Shaping a minibinder for the glycine cleavage system H protein

The surface this binder covers is a patch of strands and loops, bordered by a short stretch of helix, on the lipoyl-binding domain of the glycine cleavage system H protein from Methylacidiphilum infernorum. It offers exposed backbone, nonpolar side chains and a few charges.

Target sequence: VATVGITEHAQRELSDIVYIELPKVGERFNQKAVVGVVESVKAASDLYAPVSGEILAVNTQLVEQPSLINSNPYGEGWIFKMK

Starting binder, 94 residues: MSERERRWEEIRIALRELLLELAEENGLLTSSLKEASEYDDDGEIKYLDFYFVDDDGDEVVFRVRLDGDEVIIEVEFYDRGSDEPDFDAWFRLD

Here is the predicted structure of the unmutated complex.
Amino acid sequence: VATVGITEHAQRELSDIVYIELPKVGERFNQKAVVGVVESVKAASDLYAPVSGEILAVNTQLVEQPSLINSNPYGEGWIFKMK
Amino acid sequence: MSERERRWEEIRIALRELLLELAEENGLLTSSLKEASEYDDDGEIKYLDFYFVDDDGDEVVFRVRLDGDEVIIEVEFYDRGSDEPDFDAWFRLD
Repeated sequence: VATVGITEHAQRELSDIVYIELPKVGERFNQKAVVGVVESVKAASDLYAPVSGEILAVNTQLVEQPSLINSNPYGEGWIFKMK
Repeated sequence: MSERERRWEEIRIALRELLLELAEENGLLTSSLKEASEYDDDGEIKYLDFYFVDDDGDEVVFRVRLDGDEVIIEVEFYDRGSDEPDFDAWFRLD
């Protein structure tokens, strides 16, 4: 099981994140496939799968608090889990 | 060998095996594997890099670092000929 997020560098480049499209639990993606979208005040960016696998969970807190990606990208700002 | 060096060597061995399996499953050329260690100003290992190339010549870098007790793997995708990554994400294994 892998927990996935974007790096500190990526969140800094995007600036304040205001919206995210999360993948759906049970969906399968190949490495590099687009799994969702992150929108910041500056730009929208695709989220990619770092490895091939199936989505096991998504961080639903990001629907209401997408800024967790900015404040704690490696912890509470995790985005999805896959296998 | 110090305990810290032993821990990193154990991590290197385990992740090499894992990443070779992932490479085979994800269309990366296992024969392209290159490994590097980076050191901080104190001479301690900062992170380990595992480099692979896919069939198209694009590079994928797995950068392994420690965050406390957790092993974090950052993934960078590079288009052929680019020195800037297209994608910059992390994952950790439970």

All structures here are computed, as is every verdict on whether binding rises, falls or holds; nothing is measured. Each variant mutates the running best, initially the starting binder, and is compared with it.

In strand 4, the binder's Phe77 rests against the target's Gln31, Lys32 and Pro50, while Leu93 in strand 5 meets the target's Ala2. Might F77Y with L93M be expected to bind more poorly? No; binding should be similar, and neither is kept. Met93 still reaches Ala2, while Tyr77 retains only Lys32. The binder's Phe87 also picks up Lys32, perhaps offsetting the losses.

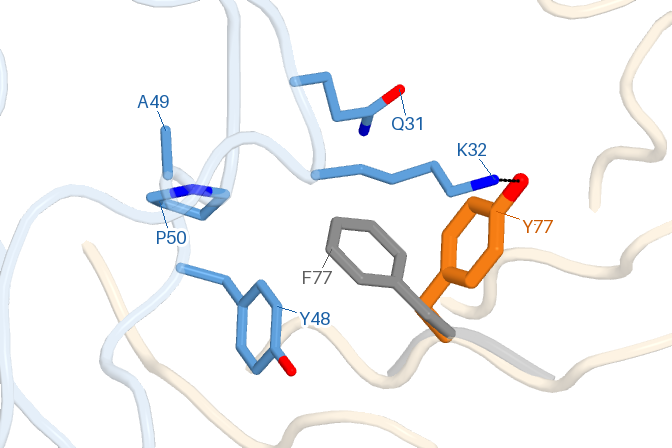
F77Y beside the target's Gln31, Lys32 and Pro50, with the old side chain gray, the new one orange and target residues blue. Throughout, dashed lines are the polar contacts of just the one model drawn; the text follows the consensus of the predictions, so the two can differ.

The binder's Ser31 sits in a loop with no lasting hold on the target. Would S31A be worth keeping? Not especially; predicted binding barely changes. Alanine makes no steady contact either, so the hydroxyl appears dispensable, and the running best stays.

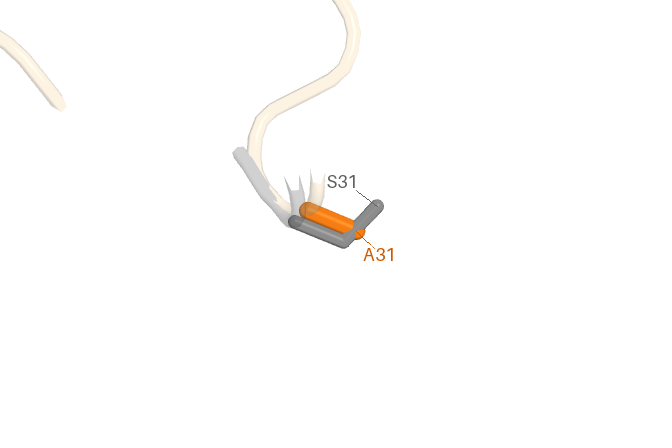
S31A, with no target residue near enough to draw.

Phe91, in the binder's strand 5, lies against the target's Ala2, Val4, Pro50 and Val51. What is F91Y likely to do to binding? Likely diminish it, so it is dropped. The variant has no reliably modelled placement, though a hydroxyl plausibly sits badly among these nonpolar side chains.

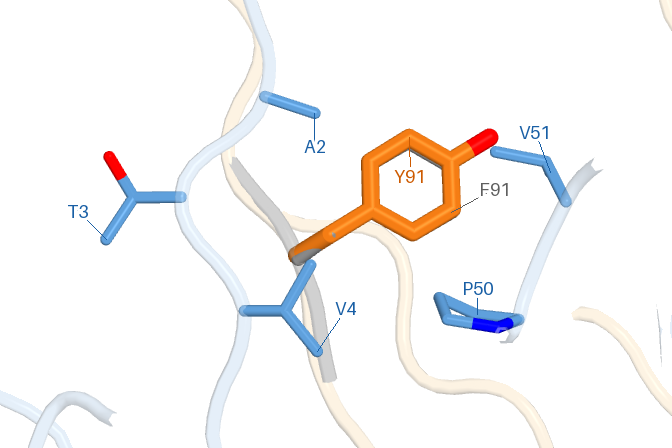
F91Y by the target's Ala2, Val4, Pro50 and Val51.

Also in strand 5, Phe87 leans on the target's Leu47, Tyr48 and Pro50, and Asp88 hydrogen-bonds to the target's Thr7 and His9. Is F87G with D88E an upgrade? Yes, a predicted upgrade, and it becomes the running best. Both new residues only graze the target, but the binder's Ala89 now meets Pro50, and its Asp86 gains a salt bridge to the target's Lys32 and a backbone hydrogen bond to Tyr48. Removing the ring may let the strand settle differently, though neither mutation can be credited alone.

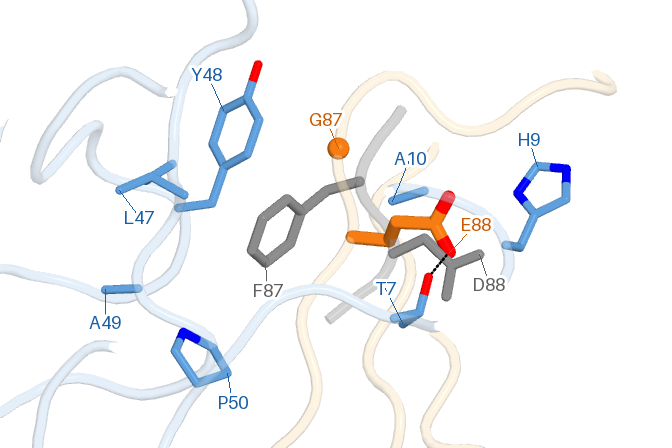
F87G and D88E near the target's Thr7, His9, Leu47, Tyr48 and Pro50.

With the binder's Asp86 holding those bonds, Glu88 brushing the target around His9 and Leu93 on the target's Ala2, how do D86N, E88R and L93M alter the interaction? It is predicted to weaken, and they are set aside. Arg88 bonds to the target's His9 and Glu13, and Met93 keeps Ala2, but Asn86 loses the links to Lys32 and Tyr48, and the binder's Ala89 leaves Pro50. The new bonds apparently do not repay that loosening.

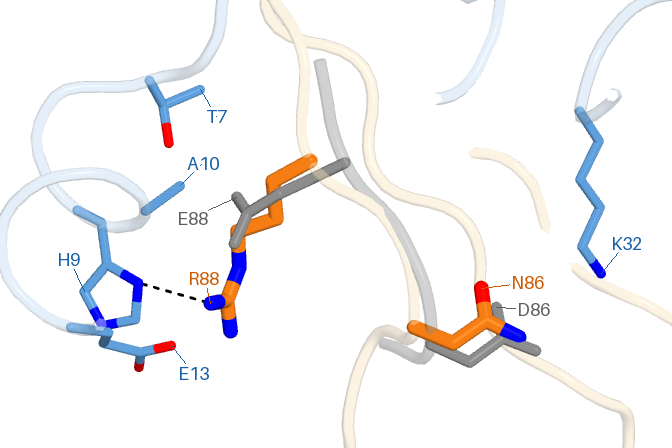
D86N and E88R with the target's His9, Glu13 and Lys32.

The binder's loop residue Leu29 has no steady target contact, while Phe91 now touches the target's Ala2, Pro50 and Val51. Might L29D with F91Y bind more poorly? Yes, poorer binding is expected, and the pair is dropped. Asp29 stays clear of the target and Tyr91 adds Val4, but the binder's Asp86 and Ala89 lose Tyr48 and Pro50. Accommodating the hydroxyl may disturb the strand.

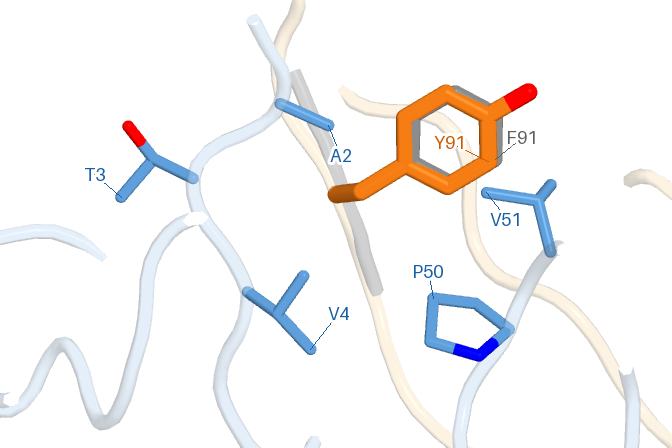
F91Y against the target's Ala2, Val4, Pro50 and Val51.

Asp67, in the binder's strand 3, grazes the target's Tyr74, and Phe91 occupies its nonpolar patch. The binder's terminal Asp94 pairs backbones with the target's Val1, hydrogen-bonds to Thr3 and forms a salt bridge with Lys81. Would D67Y, F91Y and D94L be worth adopting? No, predicted binding declines sharply. No dependable complex emerges to examine, although leucine cannot supply the charge that complements Lys81.

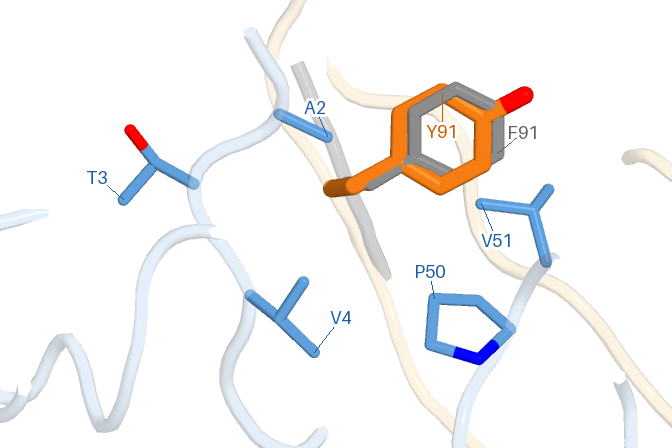
F91Y and the neighboring target residues Ala2, Val4, Pro50 and Val51.

What are F91Y and D94N likely to do, given the binder's Phe91 on the target's Pro50 and Val51, and Asp94 paired with the target's Lys81? Likely diminish binding greatly, so the running best stands. The placement is again uncertain. Asparagine has roughly the shape of aspartate without its charge, a loss that may compound the cost of tyrosine.

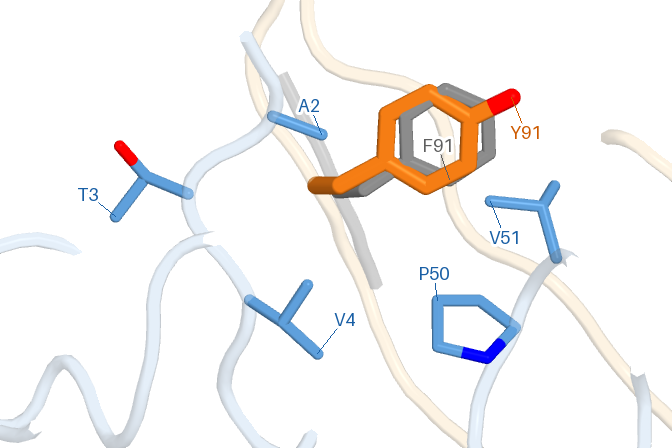
F91Y near target positions Ala2, Thr3, Val4, Pro50 and Val51.

The binder's Leu19 in helix 1 and Arg65 in strand 3 have no steady target contact at this stage, while Asp86 bonds to the target's Lys32 and Tyr48. Is L19F with R65K and D86V an upgrade? Yes, in the predictions, and all three carry forward. Phe19 and Lys65 stay off the target. Val86 gives up the salt bridge but keeps the backbone bond to Tyr48, and the binder's Leu22 gains the target's Val51. Valine's liking for strands or a repacked helix could be responsible; evidently a charge at position 86 is not essential.

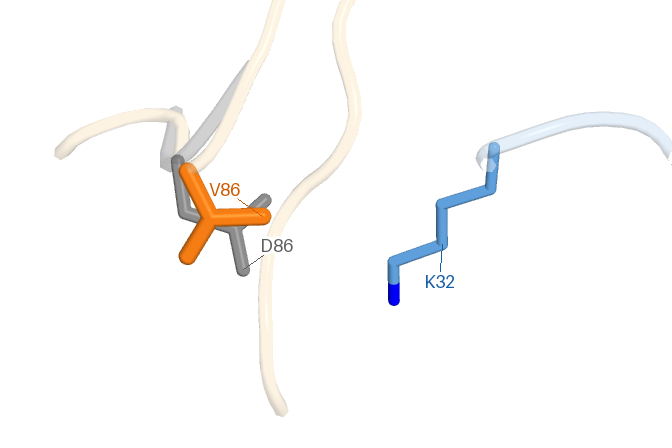
D86V beside the target's Lys32.

The binder's loop residue Leu28 skims the target's Gln31, Glu88 now hydrogen-bonds to the target's Thr7 and His9, and Asp94 pairs with the target's Lys81. How do L28F, E88R and D94N affect the interaction? It is expected to be much weaker, and none is kept. Phe28 adds no firm contact, Arg88 keeps His9 but trades Thr7 for a backbone bond to Tyr48, and Asn94 loses the salt bridge. The binder's Val86 and Ala89 also let go of Tyr48 and Pro50, suggesting strand 5 is less well seated.

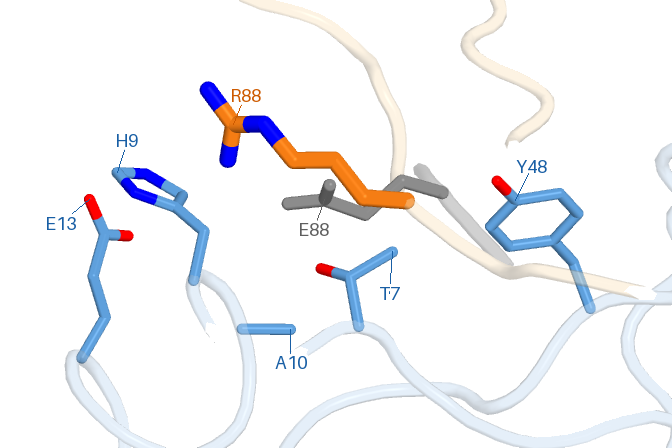
E88R among the target's Thr7, His9, Ala10, Glu13 and Tyr48.

The binder's Lys65 is clear of the target, Gly87 just brushes the target's Tyr48, and Glu88 engages its Thr7, His9 and Ala10. Might restoring the starting residues through K65R, G87F and E88D give poorer binding? Yes, far poorer binding is expected, so they are rejected. Arg65 grazes the target's Tyr74, Phe87 regains Leu47 and Tyr48, and Asp88 bonds to Thr7 and His9. Yet the binder's Leu22, Val86 and Ala89 lose their contacts, as though the ring props up one spot at the expense of others.

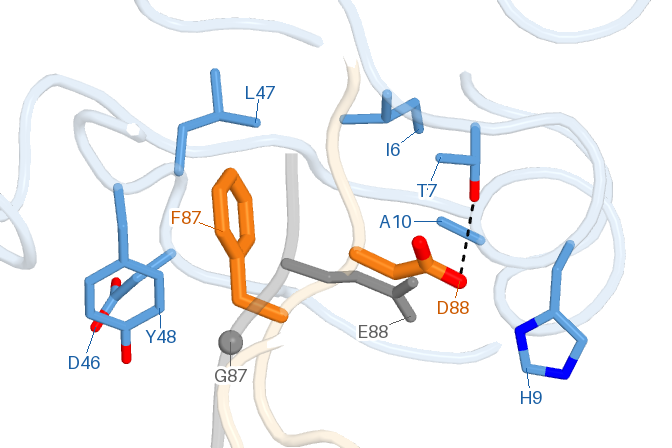
G87F and E88D with the target's Thr7, His9, Leu47 and Tyr48.

In this running best, Leu29 still lacks a steady contact and Phe91 still covers the target's Ala2, Pro50 and Val51. Would L29D with F91Y be worth keeping here? No, predicted binding falls steeply. Asp29 gains no contact, Tyr91 adds Val4 and the binder's Phe77 reaches the target's Tyr48, but the binder's Leu22 loses Val51. Extra contacts need not mean a better fit.

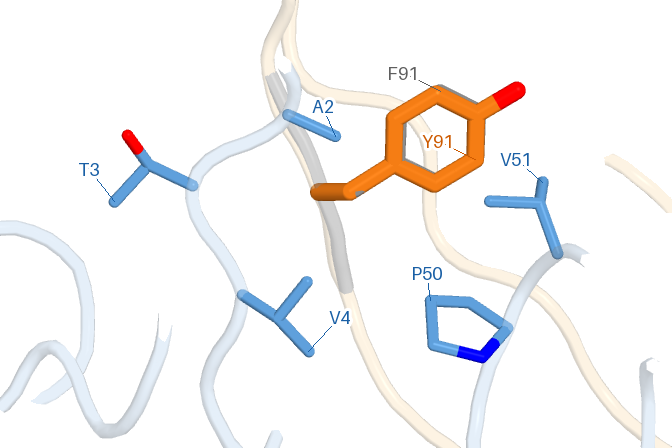
F91Y facing the target's Ala2, Val4, Pro50 and Val51.

What is F91Y alone likely to do, replacing the same ring on the target's Ala2, Pro50 and Val51? Likely diminish binding, and it is dropped. Tyr91 keeps those partners and adds Val4, so the probable cost is burying a hydroxyl with no hydrogen-bond partner. The decline is smaller than with L29D included, suggesting that the binder's Leu29 matters indirectly, perhaps to its fold.

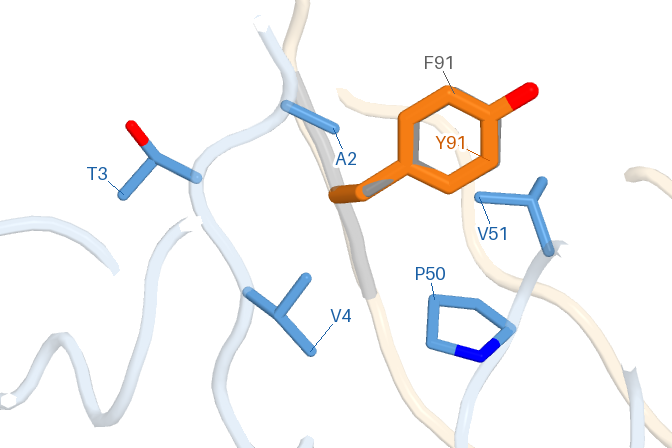
F91Y with the target's Ala2, Thr3, Val4, Pro50 and Val51.

The binder's Phe77 lies on the target's Gln31, Lys32 and Pro50, Ala89 also touches Pro50, and Arg92 bonds to the backbone of the target's Thr3 and Tyr74. Is F77P with A89F and R92M an upgrade? No, a large predicted downgrade, and it is discarded. Without a trustworthy placement the cause is unclear. Proline could disrupt strand 4, phenylalanine could crowd Pro50, and methionine lacks arginine's hydrogen-bond donors.

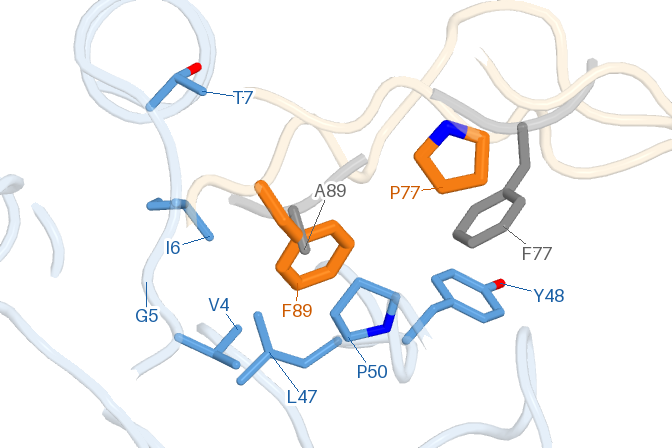
F77P and A89F near the target's Thr7, Leu47, Tyr48 and Pro50.

Tyr51, in the binder's strand 2, makes no persistent target contact. How does Y51I alter the interaction? It leaves the predicted interaction essentially unaltered and is not carried forward. Isoleucine also stays off the target, and both residues suit a strand.

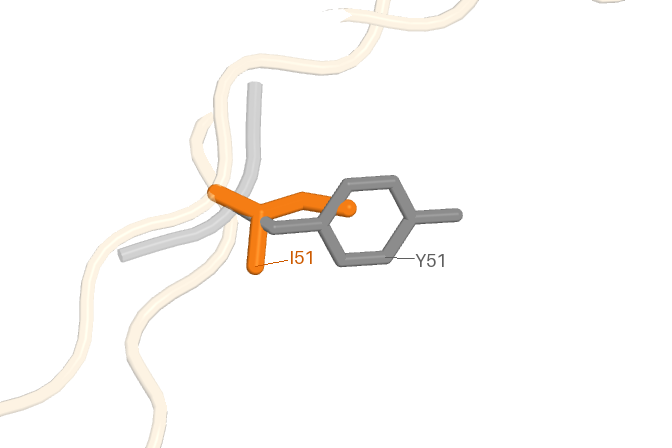
Y51I, with no target residue within drawing range.

Arg63, in the binder's strand 3, likewise has no steady target contact. Might R63K be expected to bind more poorly? No; it should bind better, and it becomes the running best. Lys63 makes no steady contact itself, but the binder's Lys65 now rests on and hydrogen-bonds to the target's Tyr74. The slimmer side chain may give its neighbor room.

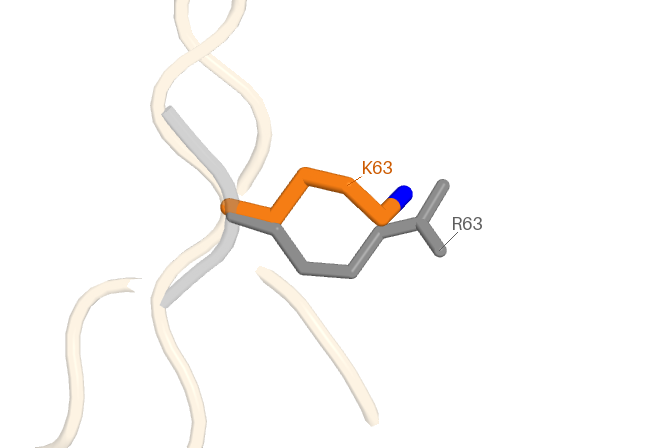
R63K, with no target residue close enough to show.

The binder's loop residue Glu44 is clear of the target, while Asp94 holds the target's Val1, Thr3 and Lys81. Would E44D with D94N be worth keeping? No, predicted binding declines. Asp44 remains clear, and Asn94 keeps its hydrogen bonds but loses the salt bridge to Lys81, while the binder's Lys65 slips off the target's Tyr74. The missing charge is a plausible cause, though D94N is never tried alone.

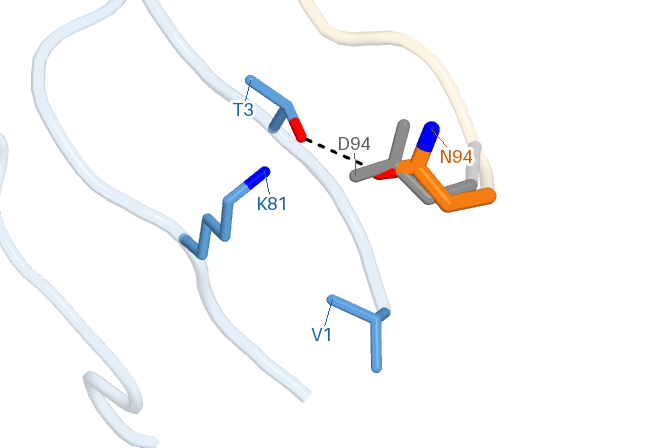
D94N beside the target's Val1, Thr3 and Lys81.

The best design overall carries L19F, R63K, R65K, D86V, F87G and D88E. It is predicted to bind far better than the start, with a confidently modelled interface.

Final binder: MSERERRWEEIRIALRELFLELAEENGLLTSSLKEASEYDDDGEIKYLDFYFVDDDGDEVVFKVKLDGDEVIIEVEFYDRGSDEPVGEAWFRLD

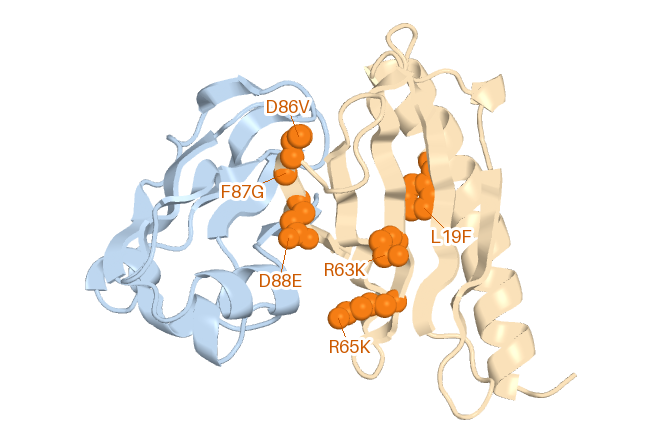
The whole final complex, with the target pale blue, the binder pale orange and side chains that differ from the start as orange spheres.

The predictions favor a binder whose strand 5 pairs backbones with the target's Val1, Thr3 and Gly5. Along it, Trp90, never mutated here, spreads a large aromatic ring toward the target's Pro73, Tyr74 and Trp78. Phe91 supplies a nonpolar ring for the target's Ala2, Pro50 and Val51, Arg92 bonds to the backbone of Tyr74, and Asp94 offers an acid to Lys81. Earlier in the strand, Val86, Gly87 and Glu88 are favored together, with the small Ala89 against Pro50.

Around that strand, the favored design sets Phe77 on the target's Gln31, Lys32 and Pro50, and the acids Asp58 and Asp79 by Lys32. Lysines at binder positions 63 and 65 let the latter reach Tyr74. The predictions argue most clearly against tyrosine at binder position 91. They also disfavor combinations that neutralize position 94, put arginine at 88, restore the ring at 87, place aspartate at 29 or introduce proline at 77.